The target was a bacterial PilZ domain-containing protein: MDKRKSPGKGGKERIIDLNSYRKNKNEEKRREYERVIFNRVLGVYSFAEKDGLTHVEVVDVSFSGLRFREEHPENPFKAAQKIALRFYFTPNTYLRVVVEVKRAIPFDENGRSGLEYGCEIDKNTKSYEVINQLVSFMYKYAEIACQDSHPPMIWF

The starting design was a minibinder of 86 residues: MSIKEELKIMRERLSYVKKKLEENGSVKVDDLYSYFKGEELGPFGRAFAEFFIALAESDMSKEEKEELLDKIETFLDNLEEYFEEQ

Co-folded model of the target and the binder:
Amino acid sequence: MDKRKSPGKGGKERIIDLNSYRKNKNEEKRREYERVIFNRVLGVYSFAEKDGLTHVEVVDVSFSGLRFREEHPENPFKAAQKIALRFYFTPNTYLRVVVEVKRAIPFDENGRSGLEYGCEIDKNTKSYEVINQLVSFMYKYAEIACQDSHPPMIWF
Amino acid sequence: MSIKEELKIMRERLSYVKKKLEENGSVKVDDLYSYFKGEELGPFGRAFAEFFIALAESDMSKEEKEELLDKIETFLDNLEEYFEEQ
């Protein structure tokens, strides 16, 4: 019996609205699963003609947007720039997802630094429907996992 | 193995899991291990196999499991179409 789950450390927070609290926990769980999928199971890369493929860290993905990080980019992407991201499923197979950069914000965490980009996903691409369905699954999974006392472990 | 062959195996596994859930109201882990044997998939396919194992172990209701499996099926449909249209 491995009871690693202890009562939360949240001692002083007041829950004003149970529905808002549950929605916040669902979002946290969803983002955890998204980070595993996009950063550990898949490989996500940005493609630039000058720099080629650069591995990126996905922060989150939603129905219309995504955030990703580049460590110390030599040629930072700029607002309004459209870029291609590659979501590799095998070494030779990927989805090409076009995004438009809306903002770039510095990050400095855990000894790593660079730029975090907030992007909108181009819905006029063939890959949008694939990403959209994956996101839909992740939303539903997170909703159920927050209610389950022994939620399934996501992806290894 | 090609992505088309991996996706075919993943869909066969999905269909098997849905069938067992419909027939029995639940999915037994031992049945999944027996059915999945002998075919090694890449990281993405293995992640789906592990998801099916975790789903079988979970205390989610039959309806909740069916809803998740339906969303996975739609995702696979779109992914297969994407790679066929390349």

The site centred on a target helix carrying V130, Q133, L134, F137, K140, Y141 and I144. Beside it lay I37 and V41, a strand region from F89 to R96, and a tail running through D148, P152 and W155. The binder laid its third and fourth helices across this largely hydrophobic surface, while its first helix reached the strands. All structures and outcomes here were computed by a prediction model, and none was measured in a laboratory.

Trial 1 substituted E to A at position 50 and K to F at position 71, and the model judged the result much less likely to bind than the start. E50, in the third helix, had made no stable contact. K71, in the fourth, had hydrogen-bonded to the target's S136 and lain against F137 and K140. Phenylalanine cannot make that bond, but the variant could not be placed reliably on the target, so the cause remained uncertain.

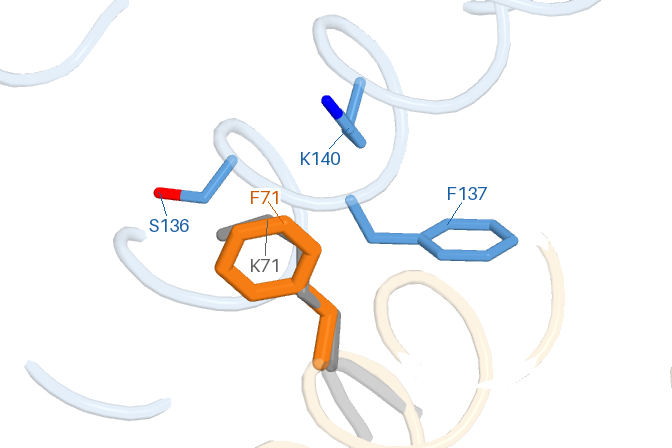
K to F at position 71 near target S136, F137 and K140, with the old side chain gray, the new one orange and target residues blue. Dashes in these pictures mark polar contacts in a single prediction; the discussion ignores those that don't recur across predictions.

Trial 2 combined I to V at position 3 with A to M at position 54, giving a design less likely to bind, by the model. I3 had touched the target's F89, T90 and T93, whereas the shorter valine reached only T93. In the third helix, methionine exchanged alanine's contact with P152 for Y141 and M153. The thinner packing on the strands may have been the cost, though the substitutions were not separated.

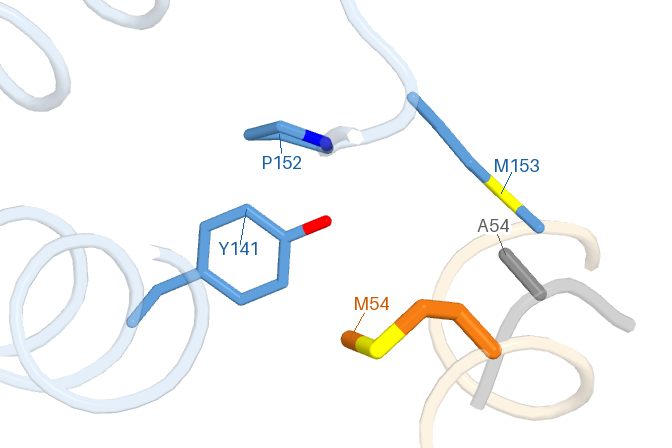
A to M at position 54, with target Y141, P152 and M153.

Trial 3 made one substitution, L to Q at position 68, and the predicted likelihood of binding rose. This fourth-helix leucine had lain against the target's F137, K140, Y141 and I144; glutamine kept only K140. The binder also shifted, bringing its F48 onto F137 and F51 onto K140. The benefit may have come from this new seating, since the local contacts alone did not explain it. The variant became the incumbent, the best design so far and the basis for further substitutions.

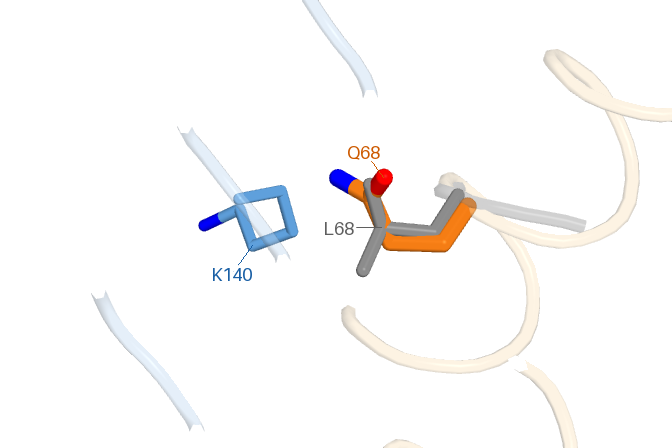
L to Q at position 68 beside target K140, with the old binder laid onto the new pose.

Trial 4 introduced I to F at position 3 and A to L at position 47, which the model found more likely to bind than the incumbent. F3 covered the same strand residues as isoleucine. In the third helix, A47 had only grazed the target, but leucine extended to I37, F137 and Y141. Filling that hydrophobic space was a plausible source of the gain, although F3 may have shared in it. Both were kept.

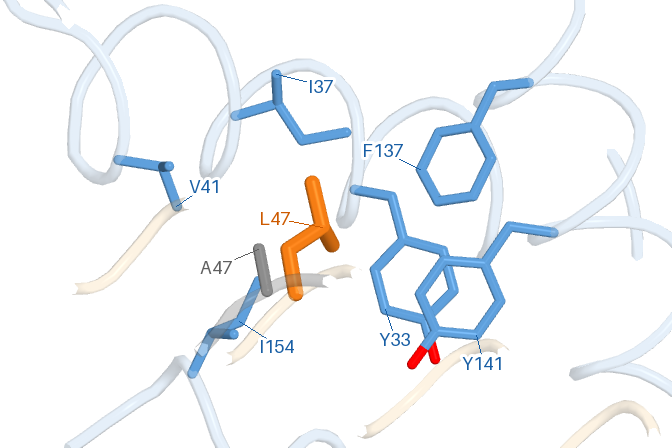
A to L at position 47, with target I37, V41, F137 and Y141.

Trial 5 paired F to V at position 75 with N to D at position 78, both in the fourth helix, and binding became less likely in the model. F75 had rested on the target's Q133 and L134, and valine fell short of L134. N78 had hydrogen-bonded to E129 and Q133, and aspartate lost both bonds while placing a negative charge near the acidic E129. Either loss could have been responsible.

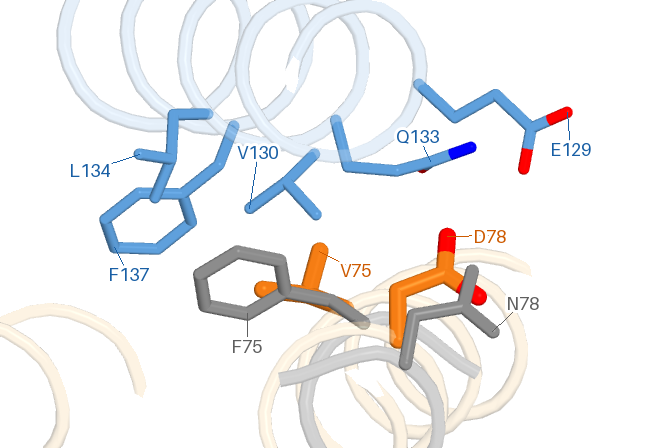
F to V at position 75 and N to D at position 78, with target E129, Q133 and L134.

In trial 6, F to Y at position 51 and E to R at position 85 left the design about as likely to bind, by the model. Tyrosine kept the third-helix ring against the target's F137, K140 and Y141 but lost I144. Near the binder's end, arginine gave up the salt bridge from E85 to the target's K126, as expected on reversing the charge. Neither was adopted.

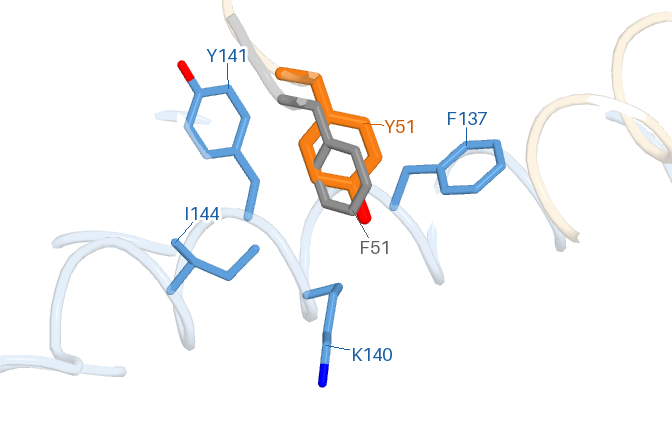
F to Y at position 51, with target F137, K140, Y141 and I144.

Trial 7 tried Q to W at position 68, with no appreciable change in the predicted chance of binding. Tryptophan added the target's S136 and F137 to glutamine's contact with K140. Meanwhile the binder's L47 lost F137 and Y141, and F51 lost I144, so the larger ring seemed to trade one patch of packing for another. Q68 stayed.

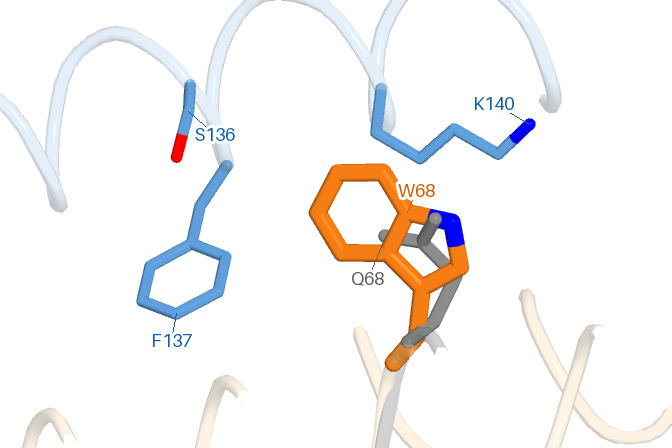
Q to W at position 68, with target S136, F137 and K140.

Trial 8 tested F to Y at position 51 alone, and the model rated it about as likely to bind as the incumbent. The ring again lost the target's I144 and kept its other partners, so the added hydroxyl appeared tolerated but unhelpful. Comparison with trial 6 also suggested that the E85 salt bridge mattered little. F51 was retained.

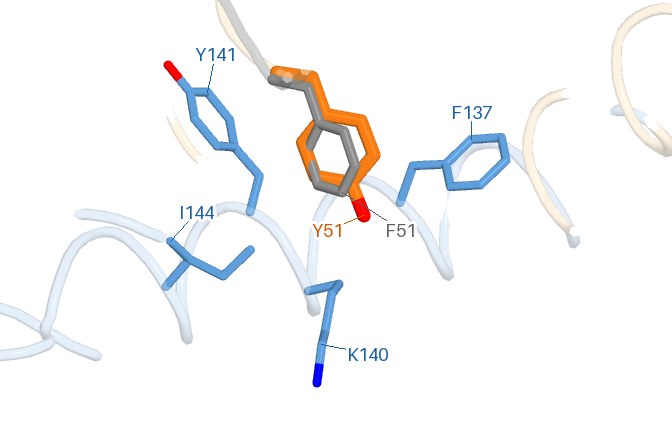
F to Y at position 51 on its own, with target F137, K140, Y141 and I144.

Trial 9 brought F to L at position 75 and F to V at position 83, and the design was more likely to bind, by the model. Unlike valine earlier, leucine held both Q133 and L134 of the target, and the binder's nearby I72 and L79 gained F137 and V130. In the terminal loop, F83 had covered F89, T93 and Y94, while valine only brushed T93. Smaller side chains may have let the fourth helix settle better, but neither could be credited alone. Both entered the incumbent.

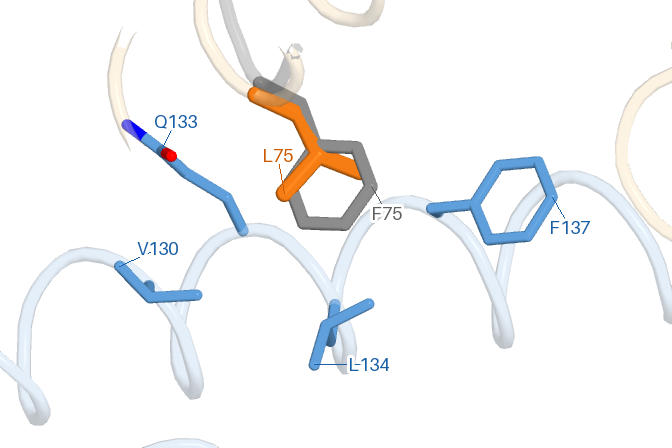
F to L at position 75, with target V130, Q133, L134 and F137.

With E to R at position 6 and F to Q at position 44, trial 10 lowered the modelled likelihood of binding. Position 6, in the first helix, hardly met the target's T90 in either form. F44, in the third helix, had sat among V41, L42, F89 and L134. Glutamine hydrogen-bonded to the backbone of V41 and F89 but lost L42 and L134. The new bonds probably failed to repay the loss of a ring from so hydrophobic a pocket.

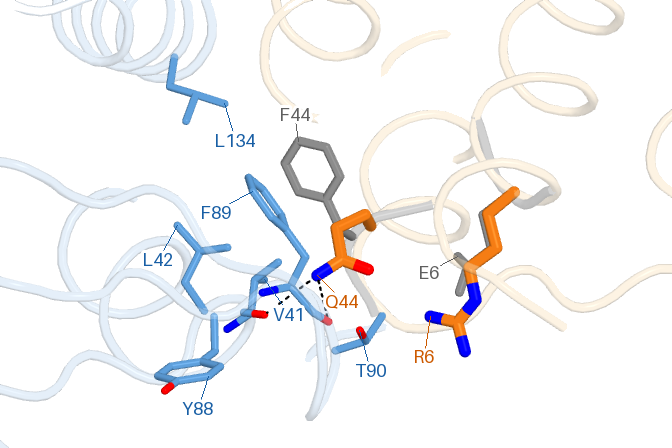
F to Q at position 44 and E to R at position 6, with target V41, L42, F89, T90 and L134.

Trial 11 substituted N to T at position 78, and binding was predicted to be about equally likely. Threonine preserved the hydrogen bond to the target's Q133 and added packing against E129 and V130. Either small, neutral polar residue seemed to serve, and N78 remained.

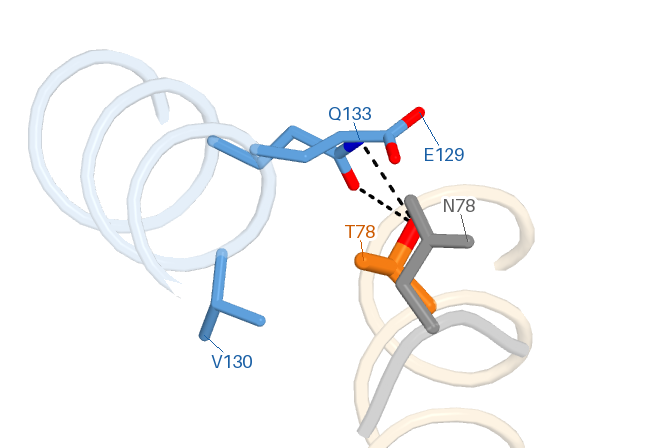
N to T at position 78, with target E129, V130 and Q133.

Trial 12 joined L to T at position 55 with E to F at position 57, making the design less likely to bind in the model's view. At this end of the third helix, L55 had lightly touched the target's I144, and E57 had skimmed S149 and H150. Neither replacement found a lasting partner. Such faint contacts did not readily explain the decline, and both substitutions were dropped.

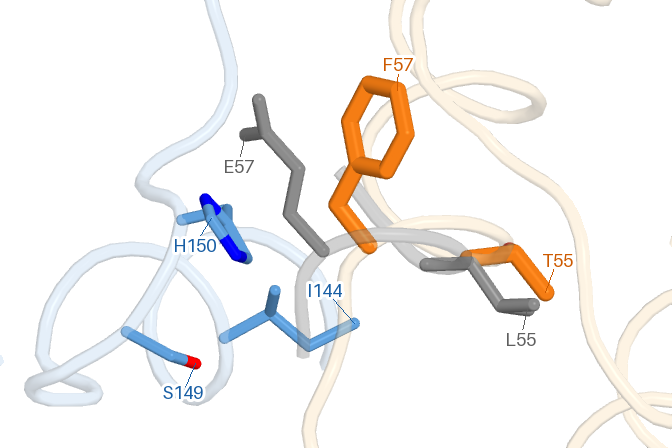
E to F at position 57 and L to T at position 55, with target I144, S149 and H150.

Trial 13, A to I at position 54, left the modelled prospect of binding essentially unchanged. Isoleucine kept alanine's contact with the target's I144 and added Y141. There was apparently room for a larger side chain but no reward for it, so A54 stayed.

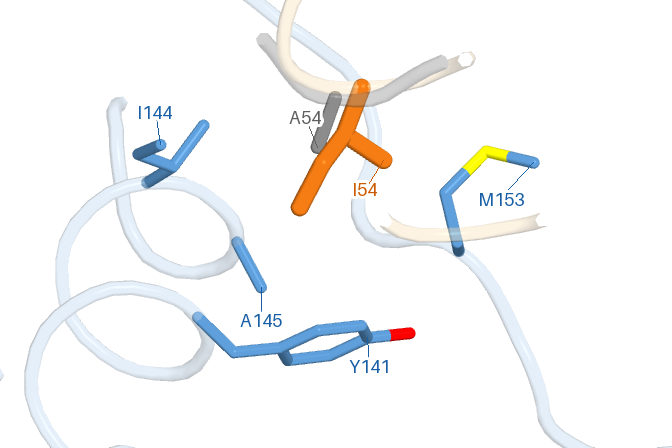
A to I at position 54, with target Y141 and I144.

Trial 14 substituted E to T at position 50 and E to R at position 57, and the model considered the design more likely to bind. E50 had lain against the target's Y141 and M153; threonine hydrogen-bonded to Y141 and touched P152. Where E57 had scarcely engaged the tail, arginine formed a salt bridge with D148 and a hydrogen bond to the backbone of H150. The binder's I53 and A54 also came onto P152. Together the substitutions appeared to secure the tail, and both were carried forward.

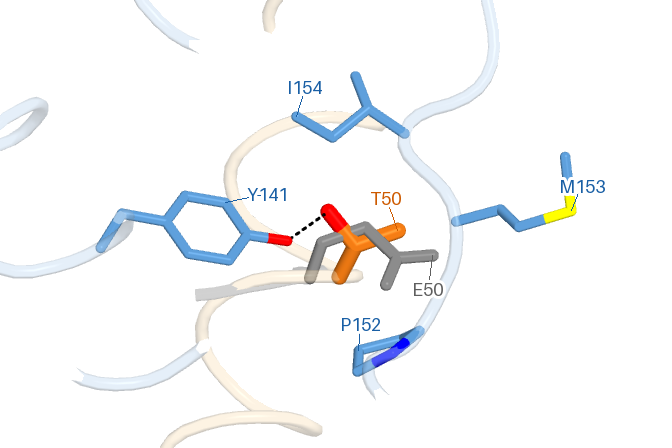
E to T at position 50, with target Y141, P152 and M153.

Trial 15 combined A to V at position 54 with E to R at position 84, and binding was less likely, by the model. Valine kept the target's P152 and added Y141, I144 and A145. In the terminal loop, E84 had packed against Y94 and hydrogen-bonded to it, including backbone to backbone, and arginine lost all of this. Since isoleucine had been tolerated at position 54, losing this attachment was the likelier cause, though it was not tested alone.

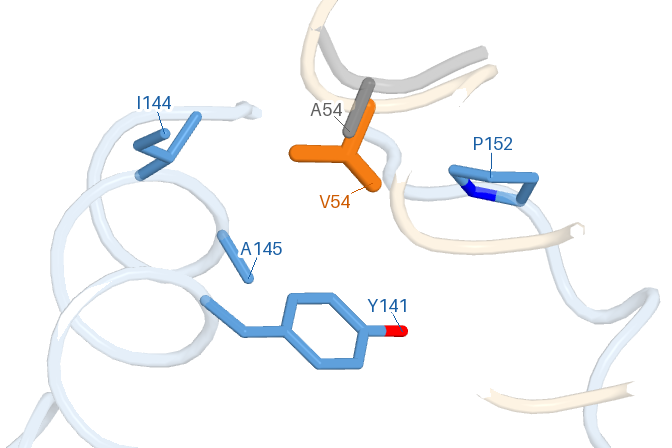
A to V at position 54, with target Y141, I144, A145 and P152.

The best design overall came from trial 14. It carried F3, L47, T50, R57, Q68, L75 and V83, had a confidently predicted interface, and was much more likely to bind than the start, by the model.

Its sequence was: MSFKEELKIMRERLSYVKKKLEENGSVKVDDLYSYFKGEELGPFGRLFATFFIALARSDMSKEEKEEQLDKIETLLDNLEEYVEEQ

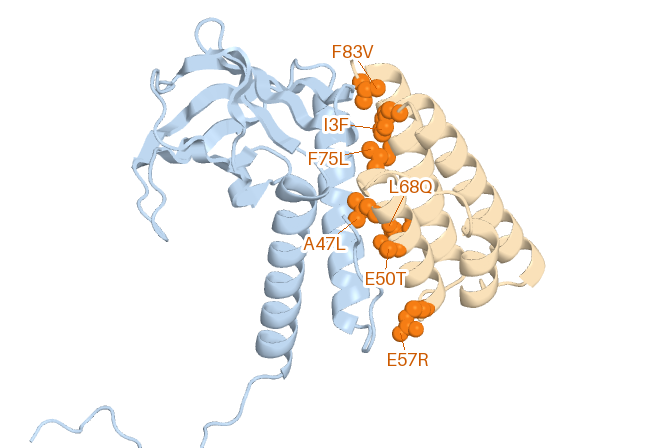
The whole final complex, with the target pale blue, the binder pale orange and side chains that differ from the start as orange spheres.

For this target, the predictions favored a hydrophobic centre: F44 among V41, L42, F89 and L134; L47 reaching I37, F137 and Y141; an aromatic ring at position 51; and L75 on Q133 and L134. F3 covered the strand region, which V83 also contacted in the final model. Around this centre they favored polar residues with matching partners: T50 for Y141, R57 for D148, asparagine or threonine at position 78 for Q133, and E84 for Y94. Beside K140, Q68 did better than leucine and about as well as tryptophan, and extra bulk at position 54 brought no evident benefit.

The substitutions to avoid were less certain, because each setback involved a pair. The main suspects were valine at position 3 or 75, glutamine at 44, phenylalanine at 71, aspartate at 78 and arginine at 84, each of which removed packing or polar bonds that the original side chain had supplied.